Student: The target is pseudoazurin from Alphaproteobacteria: MLSKLIMASMATLLLGTLAQAENFDVKMLNKGAEGAMVFEPAFVSAAVGDTVTFLATDKGHNVEAIKDMLPAGVEVFKSDFGKDYVLTITTEGLYGVKCTPHFTMGMVALIQAGAPVNLDAVAAVTLKGKAKTRFEPLVAQVVQ

The starting binder is: SDDESDEELEEDIRILIKLLNAYENGTSDEDYDAEGNNEKYGRILREELREKLRKYLRRKRRRQ

All structures and changes in binding discussed here come from computation, not measurement.

What does Lys52→Phe, in the binder's second helix, do?

Tutor: Predicted affinity increases greatly. The lysine only grazes the target's Ala36, whereas phenylalanine rests against both Ala36 and Met105, and binder Glu4 and Glu30 gain salt bridges. A nonpolar ring probably suits this greasy patch better than a charged chain. This becomes the incumbent, the design that new substitutions build on and are compared with.

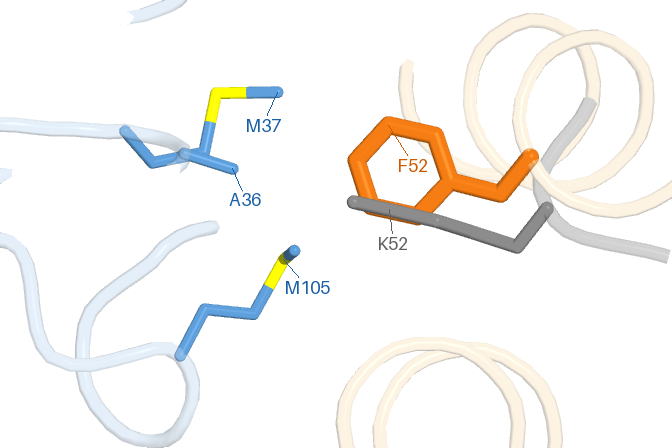
Binder Lys52→Phe near target Ala36, Met37 and Met105, with the old side chain gray, the new one orange and target residues blue. Only one of the repeated predictions is pictured each time, with dashes for its possible hydrogen bonds; the text counts only contacts that most of the models share.

Student: What about Asp31→Glu in the loop between the helices, with Glu48→Asp in the second helix?

Tutor: The modelled interaction gets stronger, and both are kept. Glu31 gives up contact with the target's Thr104, stays against Phe103 and forms a salt bridge with Lys98. The shorter Asp48 still touches the target's Met37 and hydrogen-bonds to His102. This round cannot separate their contributions.

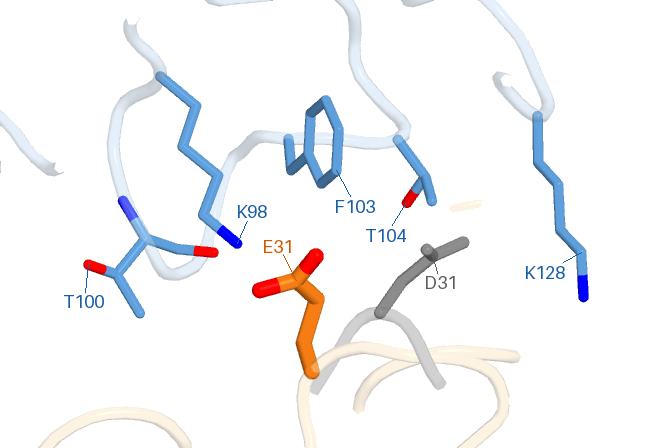
Asp31→Glu with target Lys98, Thr100, Phe103, Thr104 and Lys128.

Student: And Ile15→Tyr, Asp33→Trp and Lys55→Trp together?

Tutor: They come out far behind in the prediction, so the incumbent stays. Tyr15, in the first helix, hydrogen-bonds to the target's Thr104 but loses Lys130, and binder Glu11 and Asp12 lose packing too. Trp33 forfeits a salt bridge to the target's Lys78, while Trp55 replaces a like-charge encounter with Lys31 by packing. Bulk at position 15 may disturb the helix, but any of the three could be responsible.

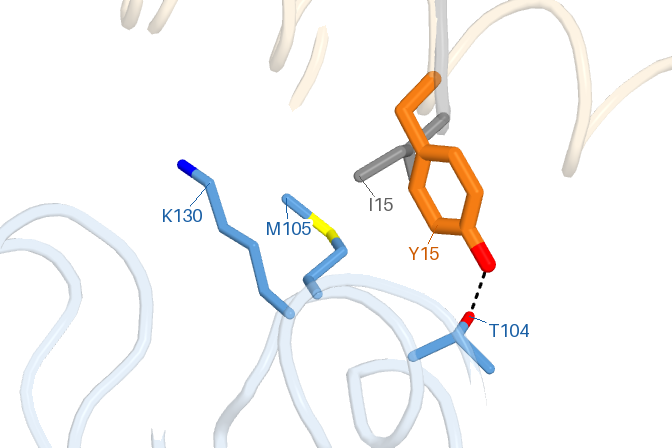
Ile15→Tyr with target Thr104, Met105 and Lys130.

Student: How does Glu4→Ile, near the binder's N-terminus, fare?

Tutor: Predicted affinity is essentially unchanged, and Glu4 stays. A salt bridge to the target's Lys31 gives way to packing on Gly35, while binder Asp2 gains a backbone hydrogen bond with Lys31. It looks like an even trade.

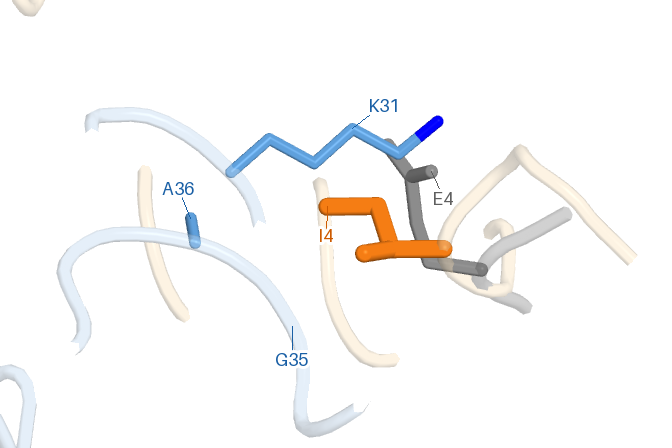
Glu4→Ile with target Lys31, Gly35 and Ala36.

Student: What happens with Glu30→Asp in the central loop?

Tutor: It comes out about level in the prediction and is not adopted. The shorter acid loses the salt bridge to the target's Lys128, which suggests that pairing contributes little. Water often competes well with such charge pairs.

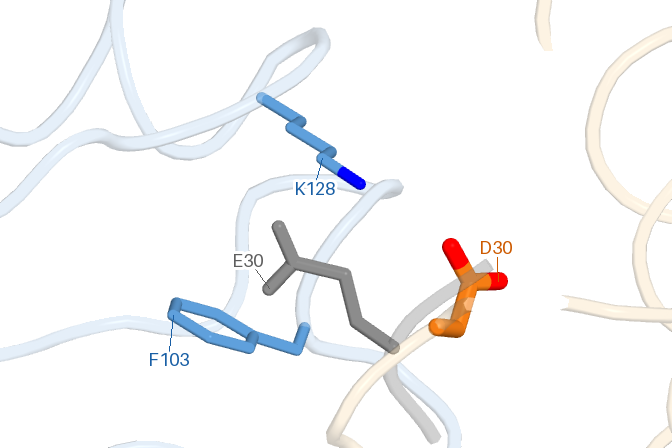
Glu30→Asp with target Phe103 and Lys128.

Student: And Tyr41→Met in the second helix?

Tutor: The modelled interaction is about as strong as before, so the incumbent keeps tyrosine. Methionine lacks the hydrogen bond to the target's Lys78 but covers the same Phe81, Thr100 and Pro101. Nonpolar packing seems to matter more here than the hydroxyl.

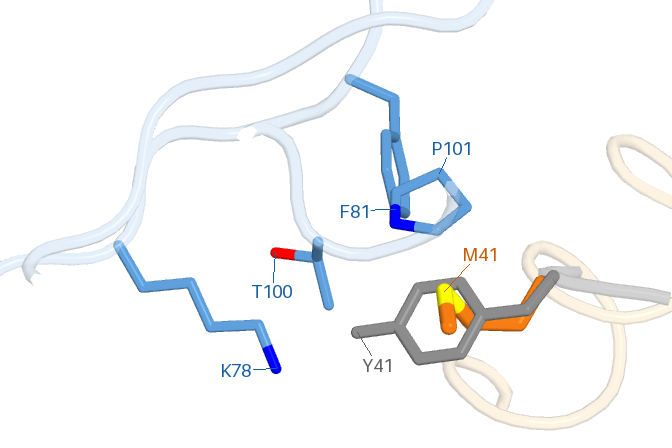
Tyr41→Met with target Lys78, Phe81, Thr100 and Pro101.

Student: What if Glu31→Asp restores the original loop residue?

Tutor: Predicted affinity hardly moves, and Glu31 remains. Aspartate loses the target's Lys98 and Phe103 and only brushes Lys67. Since that costs so little, the gain in the second round probably owes more to binder Asp48.

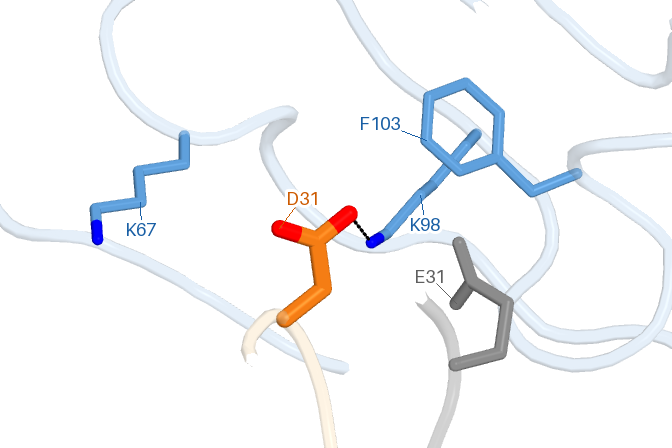
Glu31→Asp with target Lys67, Lys98 and Phe103, the old binder overlaid on the new pose.

Student: What does Leu45→Lys do in the second helix?

Tutor: The variant is predicted to bind much worse and is dropped. Leucine lies against the target's Pro101, but with lysine the binder has no reliable placement at all. A charge probably fits poorly in this nonpolar setting.

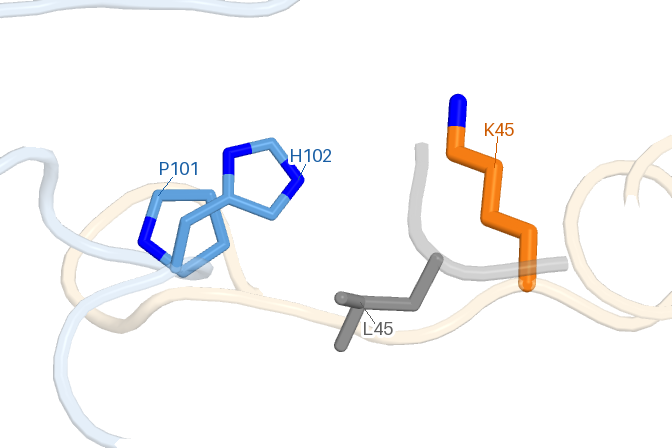
Leu45→Lys with target Pro101 and His102, the variant overlaid on the earlier design's pose.

Student: Suppose Glu4→Ile is combined with Ile17→Arg and Lys40→Glu?

Tutor: Predicted affinity is higher, and all three enter the incumbent. Ile4 trades the salt bridge for packing on the target's Gly35 and Ala36. Position 17, in the first helix, has no lasting target contact either way, and position 40, in the second, touches the target's Phe81 either way. Binder Ile44 gains contact with the target's Pro101, while Tyr41 loses its hydrogen bond. Ile4 alone made no difference earlier, and the contacts do not reveal the source of the gain.

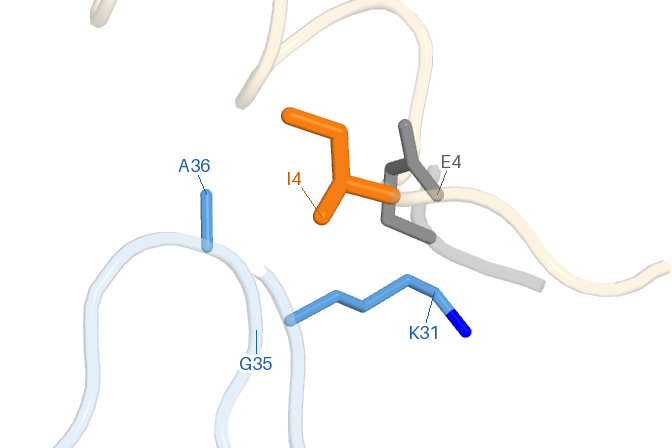
Glu4→Ile with target Lys31, Gly35 and Ala36.

Student: How does Tyr41→Met fare on this incumbent?

Tutor: This time predicted affinity decreases, so tyrosine stays. Methionine still covers the target's Phe81, Thr100 and Pro101, and binder Glu8 even gains salt bridges to Lys130 and Arg134. The contacts do not explain the drop, but a substitution tolerated in one background evidently need not be in another.

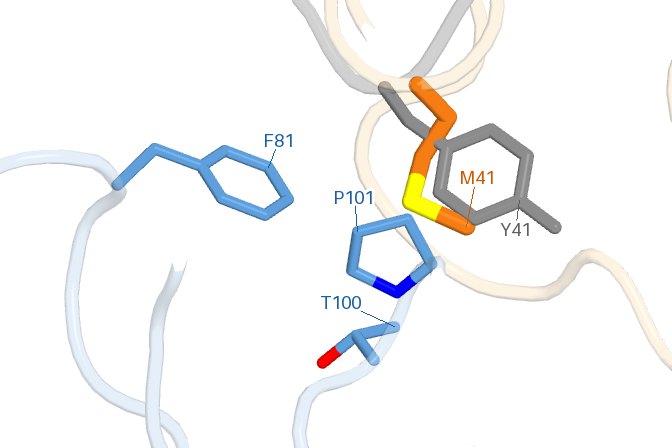
Tyr41→Met with target Phe81, Thr100 and Pro101.

Student: And Leu45→Phe?

Tutor: The modelled interaction gets much weaker, and it is discarded. Phenylalanine packs on the target's Pro101, which leucine now only skims, but binder Tyr41 loses that proline and Ile4 loses the target's Ala36. The ring may displace its neighbors, so being nonpolar seems insufficient here.

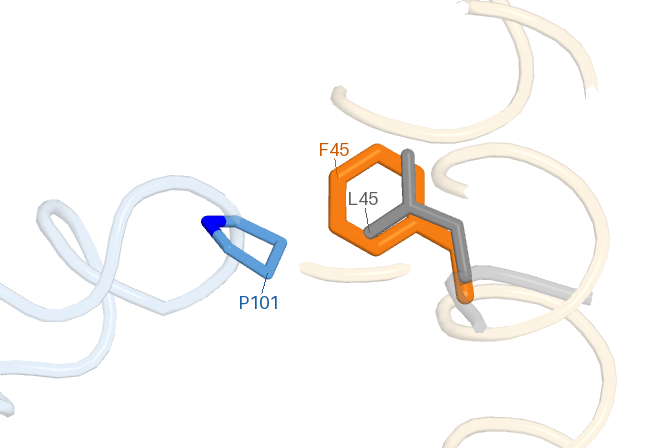
Leu45→Phe with target Pro101.

Student: What about Tyr41→Glu?

Tutor: It falls far behind in the prediction and is not kept. Tyrosine's packing on the target's Phe81, Thr100 and Pro101 gives way to an uncertain binding arrangement. Given methionine's milder effects, this largely nonpolar surface probably tolerates a carboxylate much less than the loss of a ring.

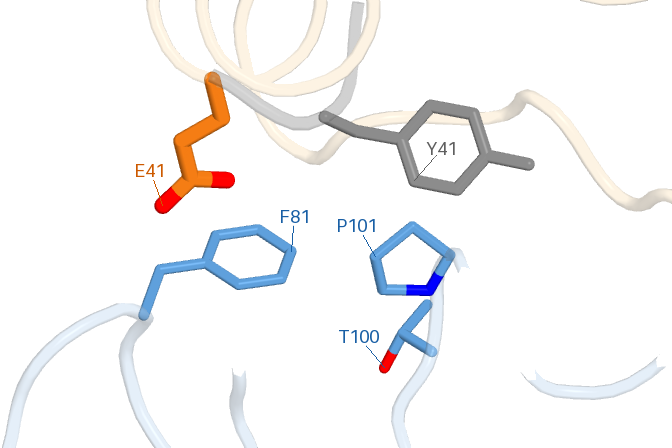
Tyr41→Glu with target Phe81, Thr100 and Pro101, the variant overlaid on the earlier design's pose.

Student: What does Asp33→Pro do in the central loop?

Tutor: The design is predicted to bind better and becomes the incumbent. Aspartate has no lasting target contact by now, and proline only brushes the target's Thr104. Elsewhere, binder Asp3 and Ile4 settle against the target's Lys31, and Glu8 hydrogen-bonds to the backbone of Ala36. Proline restricts the backbone, so it may help indirectly by shaping the loop.

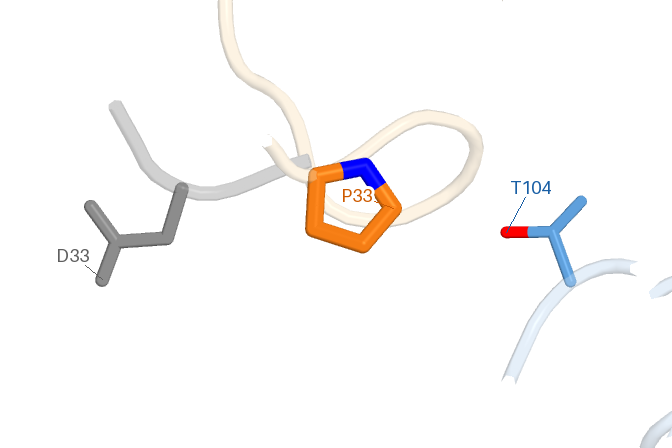
Asp33→Pro with target Thr104, the old binder overlaid on the new pose.

Student: And Glu39→Pro, Tyr41→Met and Glu47→Lys, all in the second helix?

Tutor: Predicted affinity is far lower, so none is kept. Lys47 loses the salt bridge to the target's Lys59, and Met41 no longer reaches Phe81. Position 39 has no steady target contact before or after, though proline can distort a helix. Each is a plausible cause.

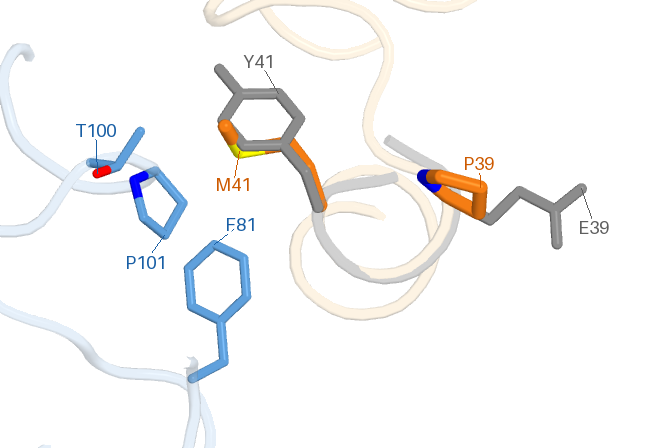
Tyr41→Met and Glu39→Pro with target Phe81, Thr100 and Pro101.

Student: What about Glu8→Lys with Leu16→Asp in the first helix?

Tutor: The pair is predicted to bind far worse, and the incumbent stands. No dependable pose emerges. In the incumbent, Glu8 bonds to the target's Ala36 backbone and pairs with Lys130 and Arg134, which could repel a lysine. Leu16 sits on the target's Met105, an unlikely partner for aspartate. Either could account for the loss.

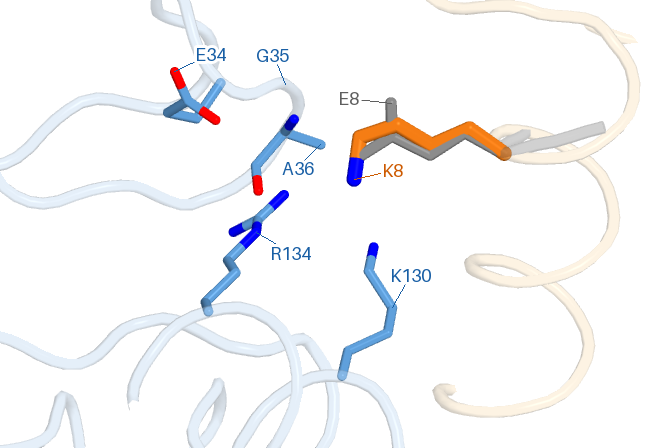
Glu8→Lys with target Glu34, Gly35, Ala36, Lys130 and Arg134, the variant overlaid on the earlier design's pose.

Student: How does Glu40→Thr fare?

Tutor: There is no appreciable change in predicted affinity, and Glu40 stays. Threonine also touches the target's Phe81, while binder Asp2 takes over from Asp3 in contacting the target's Lys31. Position 40 apparently does not require a negative charge.

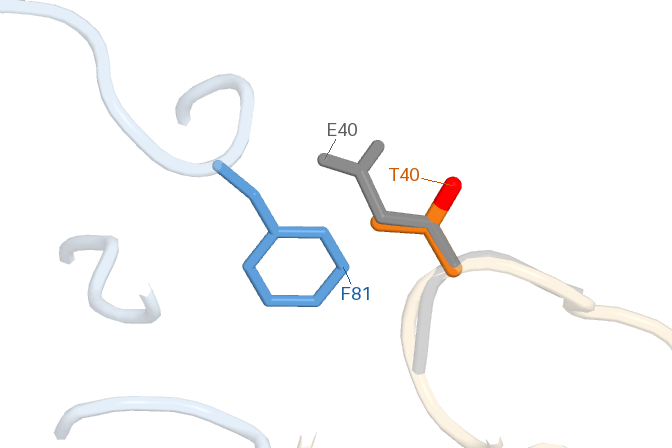
Glu40→Thr with target Phe81.

Student: And Ile15→Ser on its own?

Tutor: Predicted affinity decreases sharply, so isoleucine is retained. It spans the target's Thr104, Met105 and Lys130, whereas serine just grazes Thr104. Binder Ile4, Glu8 and Leu19 lose contacts as well. A small polar side chain probably leaves a gap that loosens the first helix's hold.

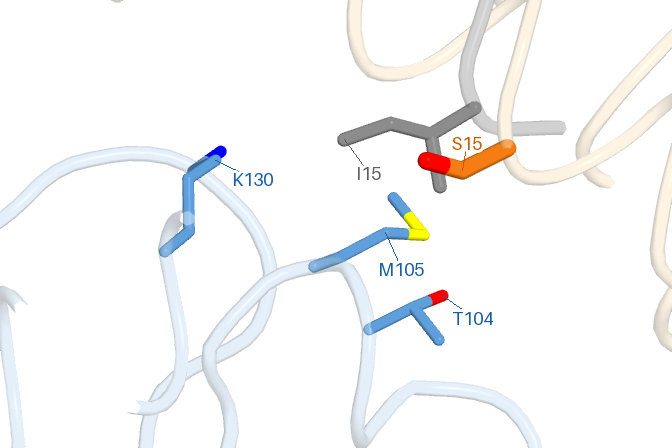
Ile15→Ser with target Thr104, Met105 and Lys130.

Student: What happens with Leu45→Val?

Tutor: The modelled interaction becomes much weaker, and leucine stays. Valine packs on the target's Pro101, but the binder shifts, and its Asp3 and Ile4 lose their grip on the target's Lys31. With lysine and phenylalanine also far behind, leucine's particular shape may help seat the helix, despite its light contact with the target.

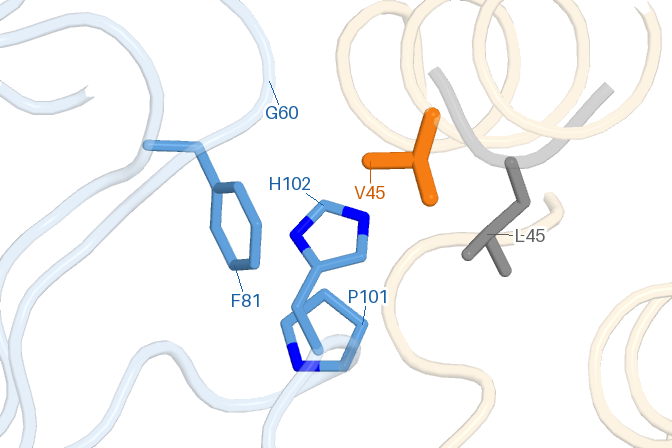
Leu45→Val with target Gly60, Phe81, Pro101 and His102, the old binder overlaid on the new pose.

Student: What about Glu35→Asp, Leu45→Val and Asp48→Lys together?

Tutor: They come out far behind in the prediction, with no trustworthy placement, and are discarded. In the incumbent, loop residue Glu35 pairs with the target's Lys78 and touches Thr100, though it lies near the like-charged Glu64. Binder Asp48 hydrogen-bonds to the target's His102. Valine alone already causes a large predicted loss, so the other two cannot be judged.

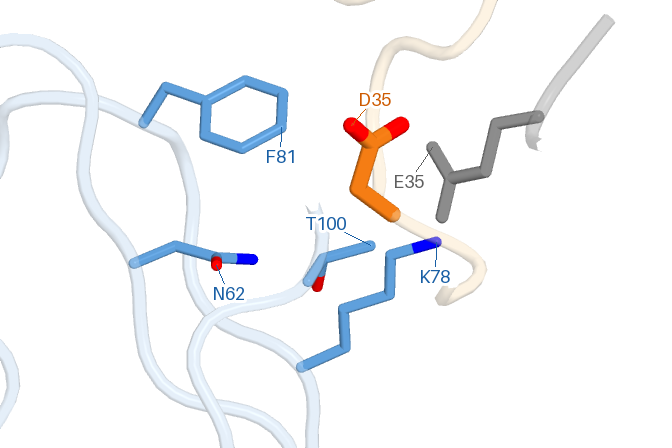
Glu35→Asp with target Asn62, Lys78, Phe81 and Thr100, the variant overlaid on the earlier design's pose.

Student: Which design is best overall?

Tutor: The incumbent from the thirteenth round, carrying Glu4→Ile, Ile17→Arg, Asp31→Glu, Asp33→Pro, Lys40→Glu, Glu48→Asp and Lys52→Phe. It is predicted to bind far better than the start, with a confidently modelled interface.

Its sequence is: SDDISDEELEEDIRILRKLLNAYENGTSDEEYPAEGNNEEYGRILREDLREFLRKYLRRKRRRQ

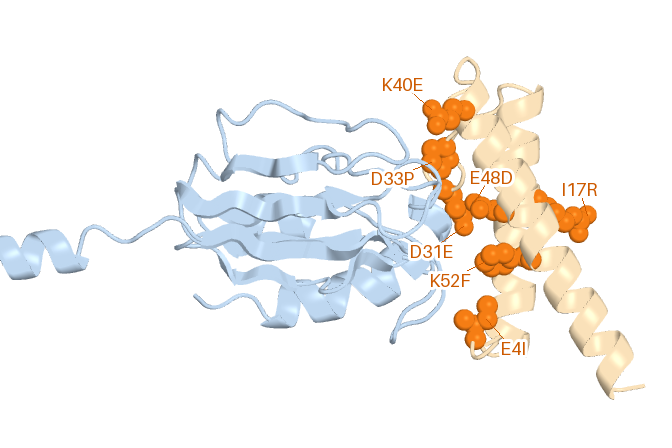
The final complex, with the target pale blue, the binder pale orange and side chains that differ from the start as orange spheres.

Student: So what does this target want from a binder?

Tutor: The predictions favor nonpolar cover for two patches. At the target's Ala36, Met37, Thr104 and Met105, that means a phenylalanine at binder position 52, alongside Ile15, Leu16 and Leu19. At the target's Phe81, Thr100 and Pro101, it means Tyr41, supported by Ile44 and Leu45. Proline is favored at binder position 33, perhaps for loop shape.

Around these patches, the best design offers acids to the target's basic residues: Asp3 to Lys31, Glu8 and Asp12 to Lys130, Glu35 to Lys78 and Glu47 to Lys59. Binder Asp48 supplies a hydrogen bond to the target's His102. Not every charge pair matters, since those from binder positions 30 and 31 can go at little predicted cost.

The predictions argue against a charge at binder position 41 or 45, a small polar residue at 15, and exchanging Leu45 for either a smaller or a bulkier nonpolar side chain.